# Mutating a nanobody against a Rhodomicrobium helix-turn-helix domain protein

The target, a helix-turn-helix domain protein from Rhodomicrobium: MPDKSLSSETSPAEPPKRKRALPVLAKKRAPDSQPEREIFARNLRKSRIDAGLSQRELAAVTGIAQAHISELENAMHNVCIDTMVKLAQAMRKPLFQMFQP

The starting nanobody, numbered sequentially along the chain: EVQLQASGGGFVQPGGSLRLSCAASGSTLSTYNVGWFRQAPGKEREFVSAIIGRGTSISYYADSVKGRFTISRDNSKNTVYLQMNSLRAEDTATYYCAPLGADFGRGSDDYWGQGTQVTVSS

The predicted pose of the binder on its target:
């Protein structure tokens, strides 16, 4: 589940200037990706296809909205561990296999 | 287009058992992922169980029925079964079977058919 204290932003103020230093900093480091999201997303899609399930069918058997499954397969969404476990169980896999590169 | 018909419902006491049948006319069920769903009056339709793929079938169950219900497929009879054991009052509902990935946005009564009523007295 997301950490509300970090993700909550009530200040409307600084939209354009926060990126002024970005060109230099972007050159100095790798993208701020969470590789675990990419690994999980790839394994979810592969496992779903191997099980013979469309996204809509996986939604039906898990109760997770099809749109949410699509977002997870594109690494576009924060997901709690209970959701990850439910998806792994639907794929007949222990959760650790969903994080194998 | 496949037409699925659920049957086998009835009245049963708590702790009892029933077996529901899902049969197709005009089509072979073994090519479909088949789902069981149920709807109690005034509630939304909910997933109960599904059987996936031909050959080595994979079965799914809602948490509320796991360990009590068993889905199976008999291709020689072109039928999917839902064996319901240890029935409880909260299992009372109209039960429907449908292709699992079919378009749920189509009018619900036409898509789901009449279903079969299961009533468990409390």
């Amino acid at each position: 589940m997301p950490d509300k204290s970090l993700s909550s932003e009530t200040s409307p103020a600084e939209p354009p200037k926060r990126k002024r230093a970005l060109p230099v900093l972007a050159k100095k480091r790798a993208p701020d990706s969470q590789p675990e999201r990419e690994i999980f997303a790839r394994n979810l899609r592969k496992s779903r296809i191997d099980a013979g399930l469309s996204q809509r069918e996986l939604a039906a058997v898990t109760g997770i909205a099809q749109a949410h499954i699509s977002e997870l397969e594109n690494a576009m969404h924060n997901v709690c561990i209970d959701t990850m476990v439910k998806l792994a169980q639907a794929m007949r896999k222990p959760l650790f296999q969903m994080f194998q590169p | 287009e496949v037409q699925l018909q659920a049957s086998g419902g009835g009245f049963v006491q708590p702790g009892g058992s029933l077996r529901l049948s899902c049969a197709a006319s005009g089509s072979t069920l073994s090519t479909y992922n088949v789902g069981w769903f149920r709807q109690a009056p005034g509630k939304e339709r909910e997933f109960v169980s599904a059987i996936i793929g031909r050959g080595t079938s994979i079965s799914y169950y809602a948490d509320s029925v796991k360990g009590r219900f068993t889905i199976s497929r008999d291709n020689s009879k072109n039928t999917v079964y839902l064996q319901m054991n240890s029935l409880r009052a909260e299992d009372t509902a109209t039960y429907y079977c449908a292709p699992l990935g079919a378009d749920f946005g189509r009018g619900s009564d036409d898509y789901w058919g009449q279903g079969t009523q299961v009533t468990v007295s409390s």

Every structure and outcome here comes from computation rather than measurement.

## 1. Gly101Arg

Our calculations indicate that Gly101Arg disfavors complex formation relative to the starting design, our first reference. Gly101, in the binder's CDR3, only grazes the target's Arg56 and Glu57. An arginine could pair with the glutamate, but the mutant has no reliable docking arrangement. Crowding or repulsion from Arg56 may be responsible.

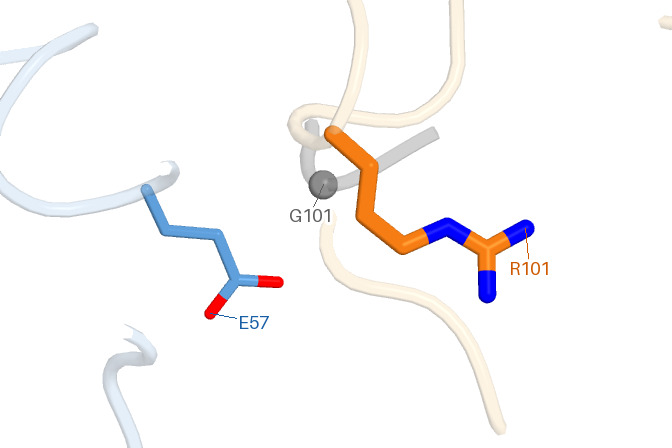
Gly101Arg near Glu57, with the old residue in gray, the new one in orange and the target in blue. Only one of the repeated predictions is pictured each time, with dashes for its possible hydrogen bonds; the discussion ignores those that don't recur across predictions.

## 2. Ala50Ile

In the model, Ala50Ile seems to hurt binding. Ala50 of CDR2 sits just within reach of the target's Val61. A larger hydrophobic group might improve that contact, but the complex becomes uncertain, suggesting there is little room for a branched side chain.

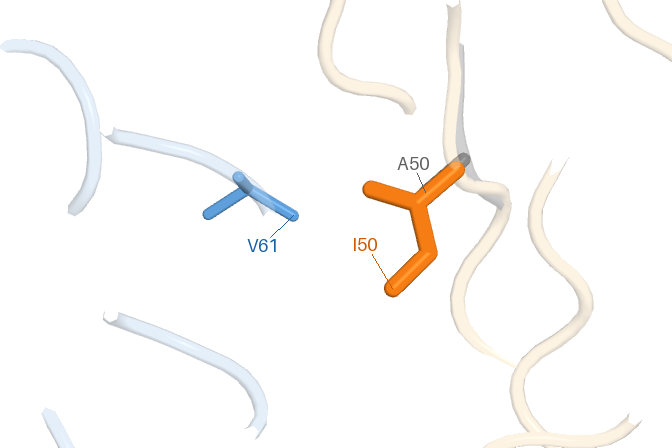
Ala50Ile overlaid on the reference pose, beside the target's Val61.

## 3. Ile52Pro

Our screen predicts that Ile52Pro greatly weakens binding. Ile52 of CDR2 rests against Leu53 in a target loop, and with proline the nanobody finds no dependable placement. Proline shortens the hydrophobic reach and constrains the backbone, and either could spoil the fit.

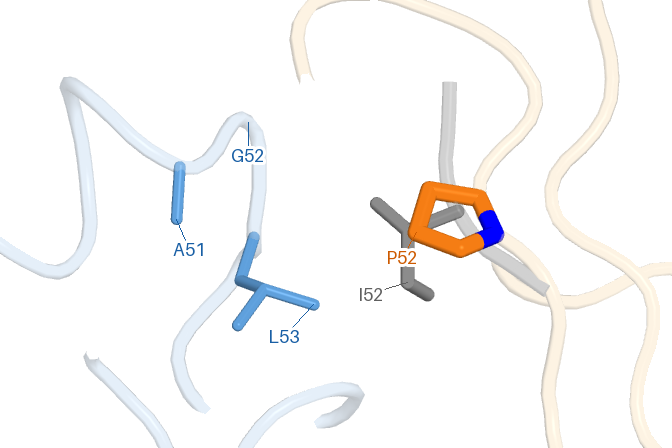
Ile52Pro overlaid on the reference pose, with the target's Ala51, Gly52 and Leu53.

## 4. Ile52Tyr + Leu100Tyr

Ile52Tyr + Leu100Tyr is expected to make the nanobody bind much worse. Besides Ile52's contact with the target's Leu53, this pair alters CDR3's Leu100, which lies across the target's helical Glu57, Ala60 and Val61. No clear complex emerges. The rings may be too bulky, though we cannot tell which matters more.

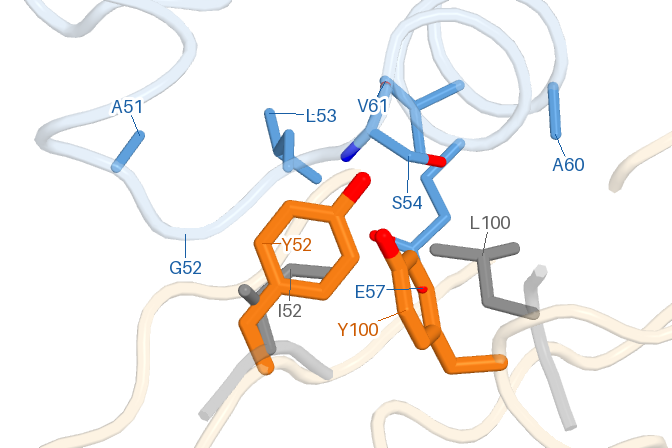
Ile52Tyr + Leu100Tyr overlaid on the reference pose, near target residues including Leu53, Glu57, Ala60 and Val61.

## 5. Ile52Leu + Phe104Leu

For Ile52Leu + Phe104Leu, predicted binding strength grows substantially, and this mutant becomes the reference. Leu52 meets the target's Leu53 just as isoleucine did, while CDR3 position 104 makes no lasting target contact either way. The contacts don't explain the gain. Leucine's different branching may fit better, or position 104 may reshape its loop.

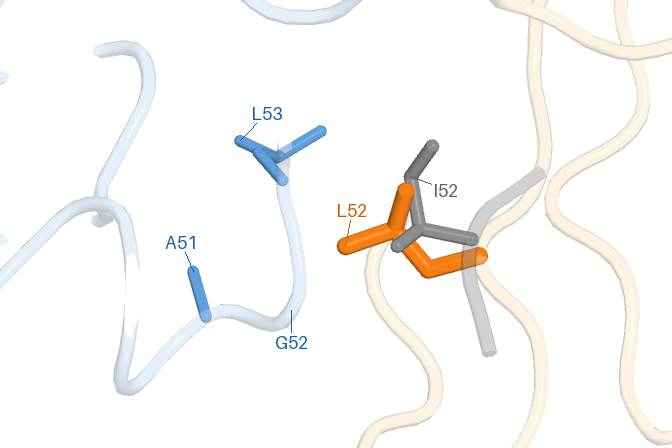
Ile52Leu with the target's Ala51, Gly52 and Leu53.

## 6. Asn33Lys

The calculations indicate that Asn33Lys strongly disfavors complex formation. Asn33 of CDR1 hydrogen-bonds to the target's Gly52 backbone and to Glu57, and also nestles against that glutamate. Lysine offers a complementary charge, yet the binding mode becomes unresolved. A short amide probably bridges these partners in a way a long amine cannot.

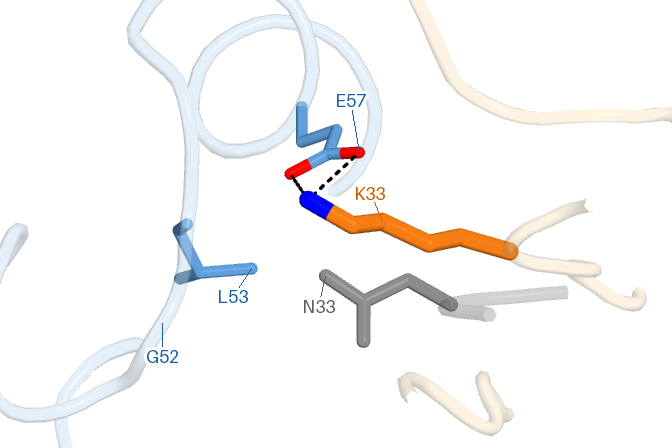
Asn33Lys with the target's Gly52, Leu53 and Glu57.

## 7. Leu100Ala + Asp103Arg

Leu100Ala + Asp103Arg seems to hurt modelled binding badly. Ala100 keeps the contact with the target's Glu57 but no longer reaches Val61. In CDR3, Asp103 had no consistent partner, whereas Arg103 presses against the target's Arg56, bringing positive charges together. Both lost hydrophobic contact and repulsion could contribute.

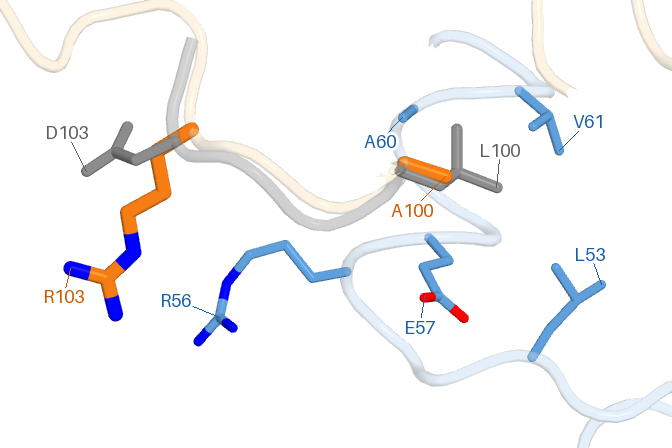
Leu100Ala + Asp103Arg near target residues including Arg56, Glu57 and Val61.

## 8. Asn33Gly + Leu100Lys + Gly101Ser

Asn33Gly + Leu100Lys + Gly101Ser is predicted to weaken binding sharply. The mutations remove the amide that bonds to the target's Gly52 and Glu57, put a charge where leucine covered Val61, and add a side chain near Arg56. The model cannot settle on a complex, and no single mutation can be blamed.

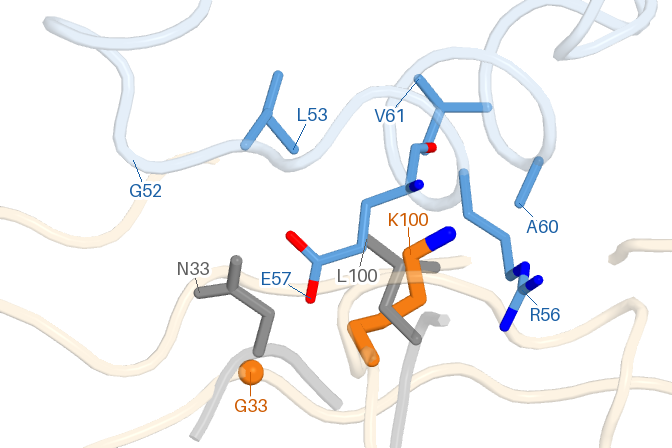
Asn33Gly and Leu100Lys overlaid on the reference pose, near target residues including Gly52, Glu57 and Val61.

## 9. Leu52Ile + Leu100Ala + Gly101Pro

By our prediction, Leu52Ile + Leu100Ala + Gly101Pro makes the nanobody bind far worse. It restores the original isoleucine beside the target's Leu53, trims the side chain that reaches Val61, and stiffens CDR3 near Arg56 and Glu57. Docking is uncertain, plausibly through a mix of poorer packing and altered loop shape.

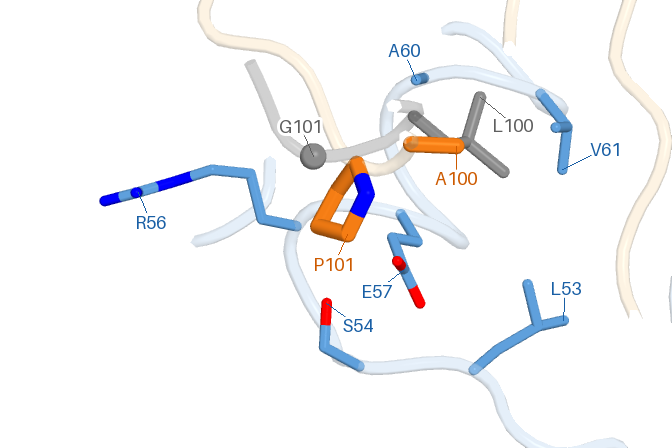
Leu100Ala and Gly101Pro overlaid on the reference pose, near target residues including Arg56, Glu57 and Val61.

## 10. Thr56Ala + Ile58Tyr + Asp103Arg

With Thr56Ala + Ile58Tyr + Asp103Arg, computed binding strength grows, making this the new reference. In CDR2, Thr56 only brushed the target's Ala51, but Ala56 sits against it and forms a backbone-to-backbone hydrogen bond. Tyr58 keeps isoleucine's contact with the target's Arg92 and also reaches Ala51. The binder's unchanged Arg54 gains a salt bridge to the target's Glu57.

Arg103 again lies near the target's like-charged Arg56, so that pairing can be tolerated. A closer CDR2 fit is a plausible source of the gain, but none of the mutations is isolated.

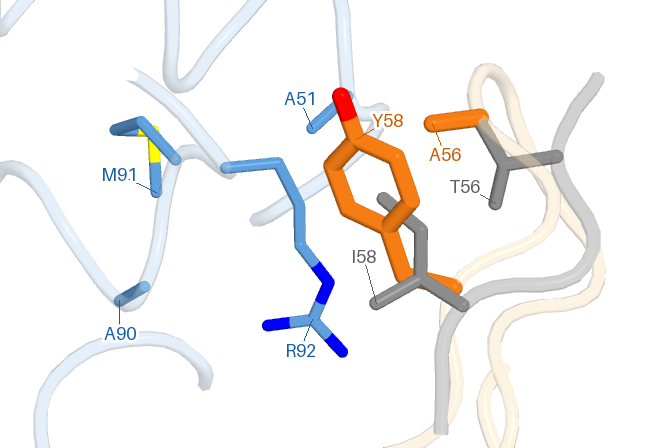
Thr56Ala and Ile58Tyr with the target's Ala51, Ala90, Met91 and Arg92.

## 11. Tyr32Lys + Leu100Ala

We calculate that Tyr32Lys + Leu100Ala disfavors complex formation. CDR1 position 32 has no persistent target contact with either side chain. Ala100 still touches the target's Glu57 but gives up Ala60 and Val61. The binder's Arg54 also loses its salt bridge, and Arg103 moves against the target's Arg56. As in mutant 7, shortening Leu100 is a likely contributor.

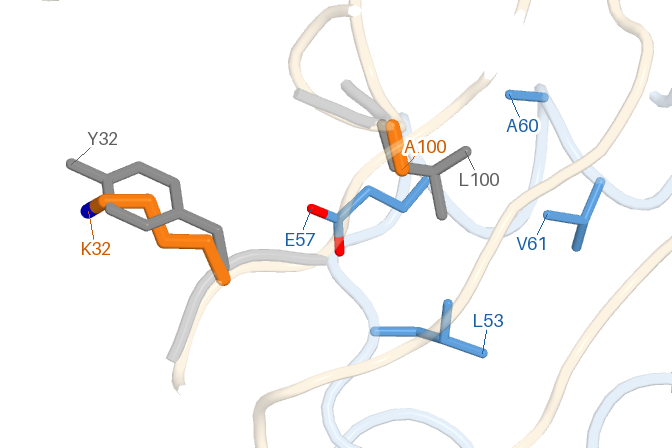
Tyr32Lys + Leu100Ala with the target's Leu53, Glu57, Ala60 and Val61.

## 12. Asn33Ala + Arg54Lys + Gly101Phe

Asn33Ala + Arg54Lys + Gly101Phe appears to hurt predicted binding severely. In the reference, the binder's Asn33 and Arg54 each engage both the Gly52 backbone and Glu57 of the target. Alanine's side chain cannot hydrogen-bond, lysine lacks arginine's forked set of donors, and phenylalanine adds bulk nearby. Together they leave no trustworthy arrangement.

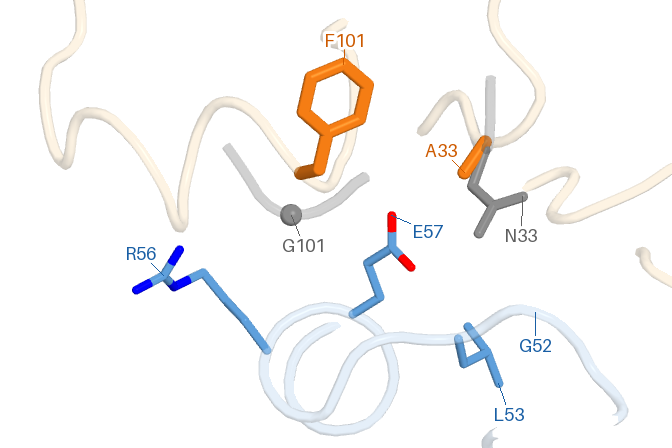
Asn33Ala and Gly101Phe overlaid on the reference pose, with the target's Gly52, Leu53, Arg56 and Glu57.

## 13. Arg54Trp + Gly101Ala

The screen predicts that Arg54Trp + Gly101Ala weakens binding. Trp54 only skims the target's Ala51 and Gly52, giving up arginine's hydrogen bond to Gly52 and salt bridge to Glu57. Ala101 gains contact with Glu57, but a methyl group probably cannot make up for those polar interactions.

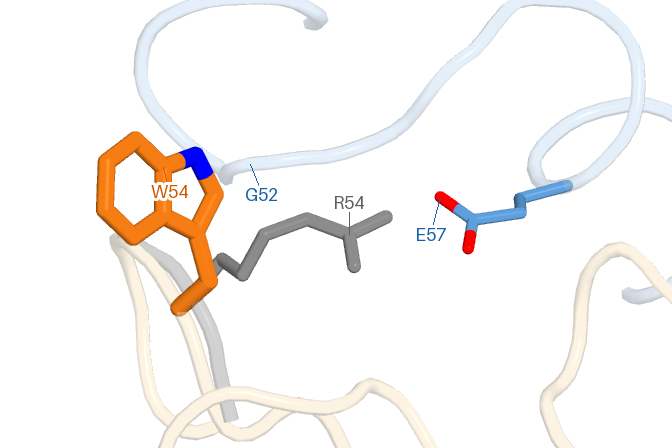
Arg54Trp with the target's Gly52 and Glu57.

## 14. Gly55Trp + Leu100Ile

Gly55Trp + Leu100Ile is computed to make the nanobody bind much worse, with no well-defined complex. Gly55 of CDR2 lies at the fringe of the target's Asp50, Ala51 and Gly52, where tryptophan could clash or distort the loop. Isoleucine at 100 stays hydrophobic but branches nearer the backbone, which may suit the target's Ala60 and Val61 less well.

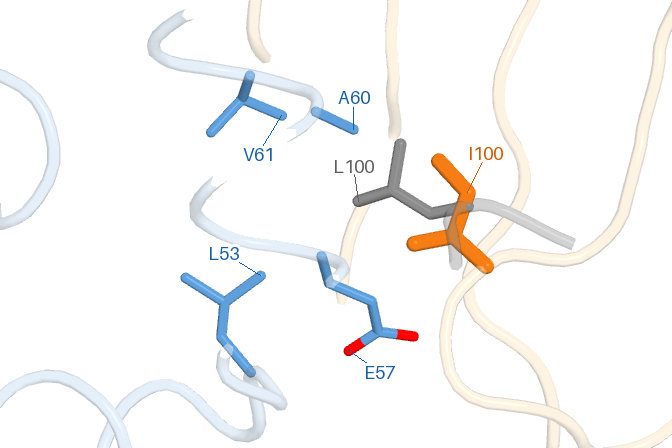
Leu100Ile overlaid on the reference pose, with the target's Leu53, Glu57, Ala60 and Val61.

## 15. Ser108Asp

For Ser108Asp, expected binding strength grows, and the mutant takes over as the reference. Neither serine nor aspartate at this CDR3 position stays in touch with the target, so the contacts offer no explanation. An indirect effect on loop shape or charge is possible.

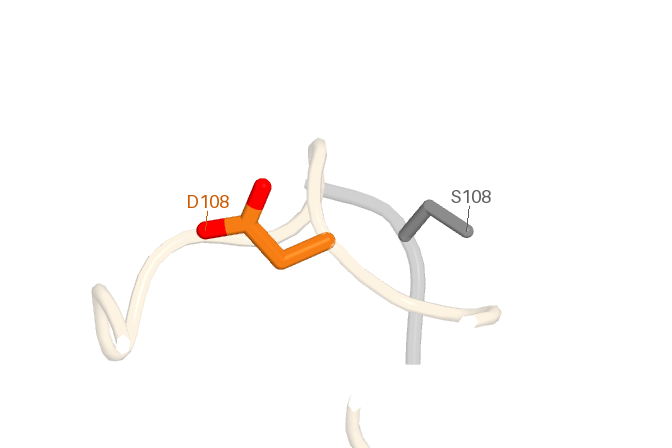
Ser108Asp, with the old binder overlaid on the new pose and no target residue close enough to draw.

## 16. Ala56Ile + Tyr58Gln + Arg103Asp

Our calculations indicate that Ala56Ile + Tyr58Gln + Arg103Asp disfavors complex formation. Ile56 preserves both interactions with the target's Ala51, and Gln58 adds a hydrogen bond to its Arg92. Asp103 turns the like-charge pairing with the target's Arg56 into a salt bridge.

The binder's Arg54, however, loses its hydrogen bond to the target's Gly52. A subtle shift in CDR2 may cost more than the new polar contacts return.

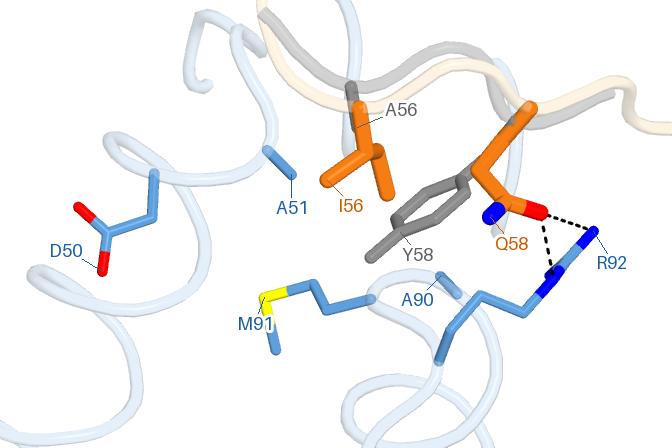
Ala56Ile and Tyr58Gln near target residues including Ala51 and Arg92.

## 17. Leu52Phe

Leu52Phe seems to hurt binding considerably in the model. Leucine lay against the target's Leu53, whereas phenylalanine leaves the nanobody's position in doubt. Taken with the proline and tyrosine mutants, this suggests that the site needs a medium aliphatic side chain and that hydrophobicity alone is not enough.

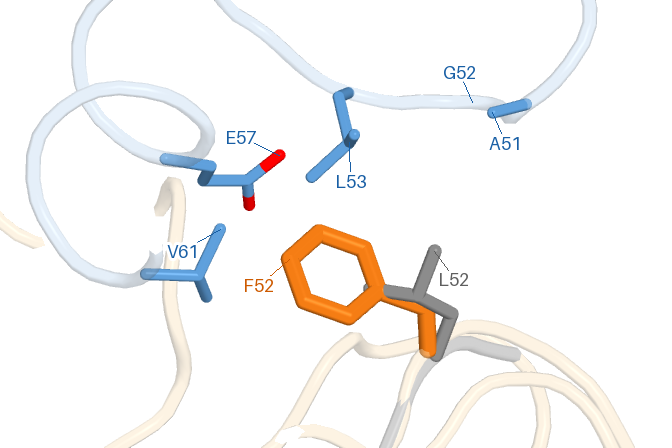
Leu52Phe overlaid on the reference pose, near target residues including Leu53 and Val61.

## 18. Ala56Tyr

Ala56Tyr is predicted to weaken binding greatly. Tyr56 touches the target's Ala51 and Gly52, but the backbone hydrogen bond to Ala51 disappears. The binder's Arg54 also loses its bonds to the target's Gly52 and Glu57. The ring probably pushes CDR2 out of alignment, so one mutation disrupts interactions at two positions.

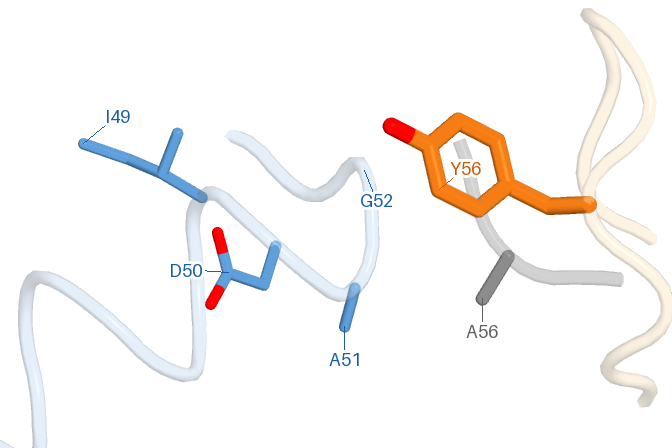
Ala56Tyr with the target's Ile49, Asp50, Ala51 and Gly52.

## What this target wants

The best design is mutant 15, which carries Ile52Leu + Thr56Ala + Ile58Tyr + Asp103Arg + Phe104Leu + Ser108Asp. It has a confidently modelled interface and is predicted to bind far better than the start.

Its sequence: EVQLQASGGGFVQPGGSLRLSCAASGSTLSTYNVGWFRQAPGKEREFVSAILGRGASYSYYADSVKGRFTISRDNSKNTVYLQMNSLRAEDTATYYCAPLGARLGRGDDDYWGQGTQVTVSS

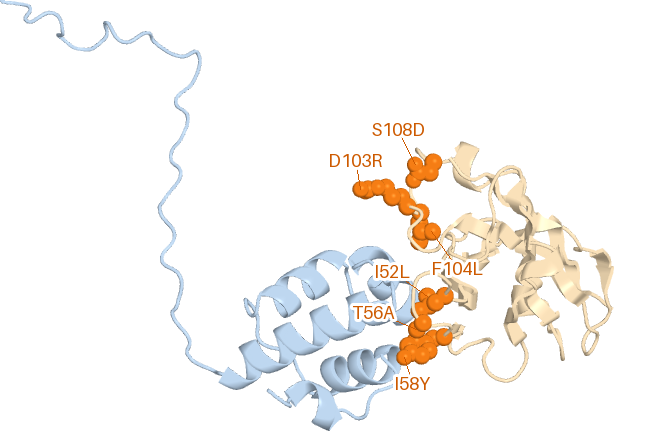
The final complex, with the target in pale blue, the binder in pale orange and the mutated side chains as orange spheres.

The predictions favor a precise polar grip on the target's Gly52 backbone and Glu57, supplied by the binder's short Asn33 amide and its Arg54. Alongside them, a small residue at binder position 56 appears to let the backbone bond to the target's Ala51 without disturbing Arg54.

For hydrophobic contact, they favor medium aliphatic side chains: the binder's Leu52 against the target's Leu53, and Leu100 across Glu57, Ala60 and Val61. The binder's Tyr58 and Ser59 backbone hold the target's Arg92. Framework residues Phe47 and Tyr60, never mutated here, cover the target's Val61, with Tyr60 also bonding to the Ala90 backbone. Leu104 and Asp108 belong to improved mutants despite lacking lasting target contacts, and Arg103 is tolerated beside the target's Arg56.

The predictions argue against extra bulk at binder positions 50 and 56, and against proline or aromatic rings at 52. Every mutant that replaces the binder's Asn33, Arg54, Gly55, Leu100 or Gly101 also fares worse, though most carry other changes too. Above all, they favor keeping the network around the target's Ala51, Gly52 and Glu57 intact, even over adding a salt bridge elsewhere.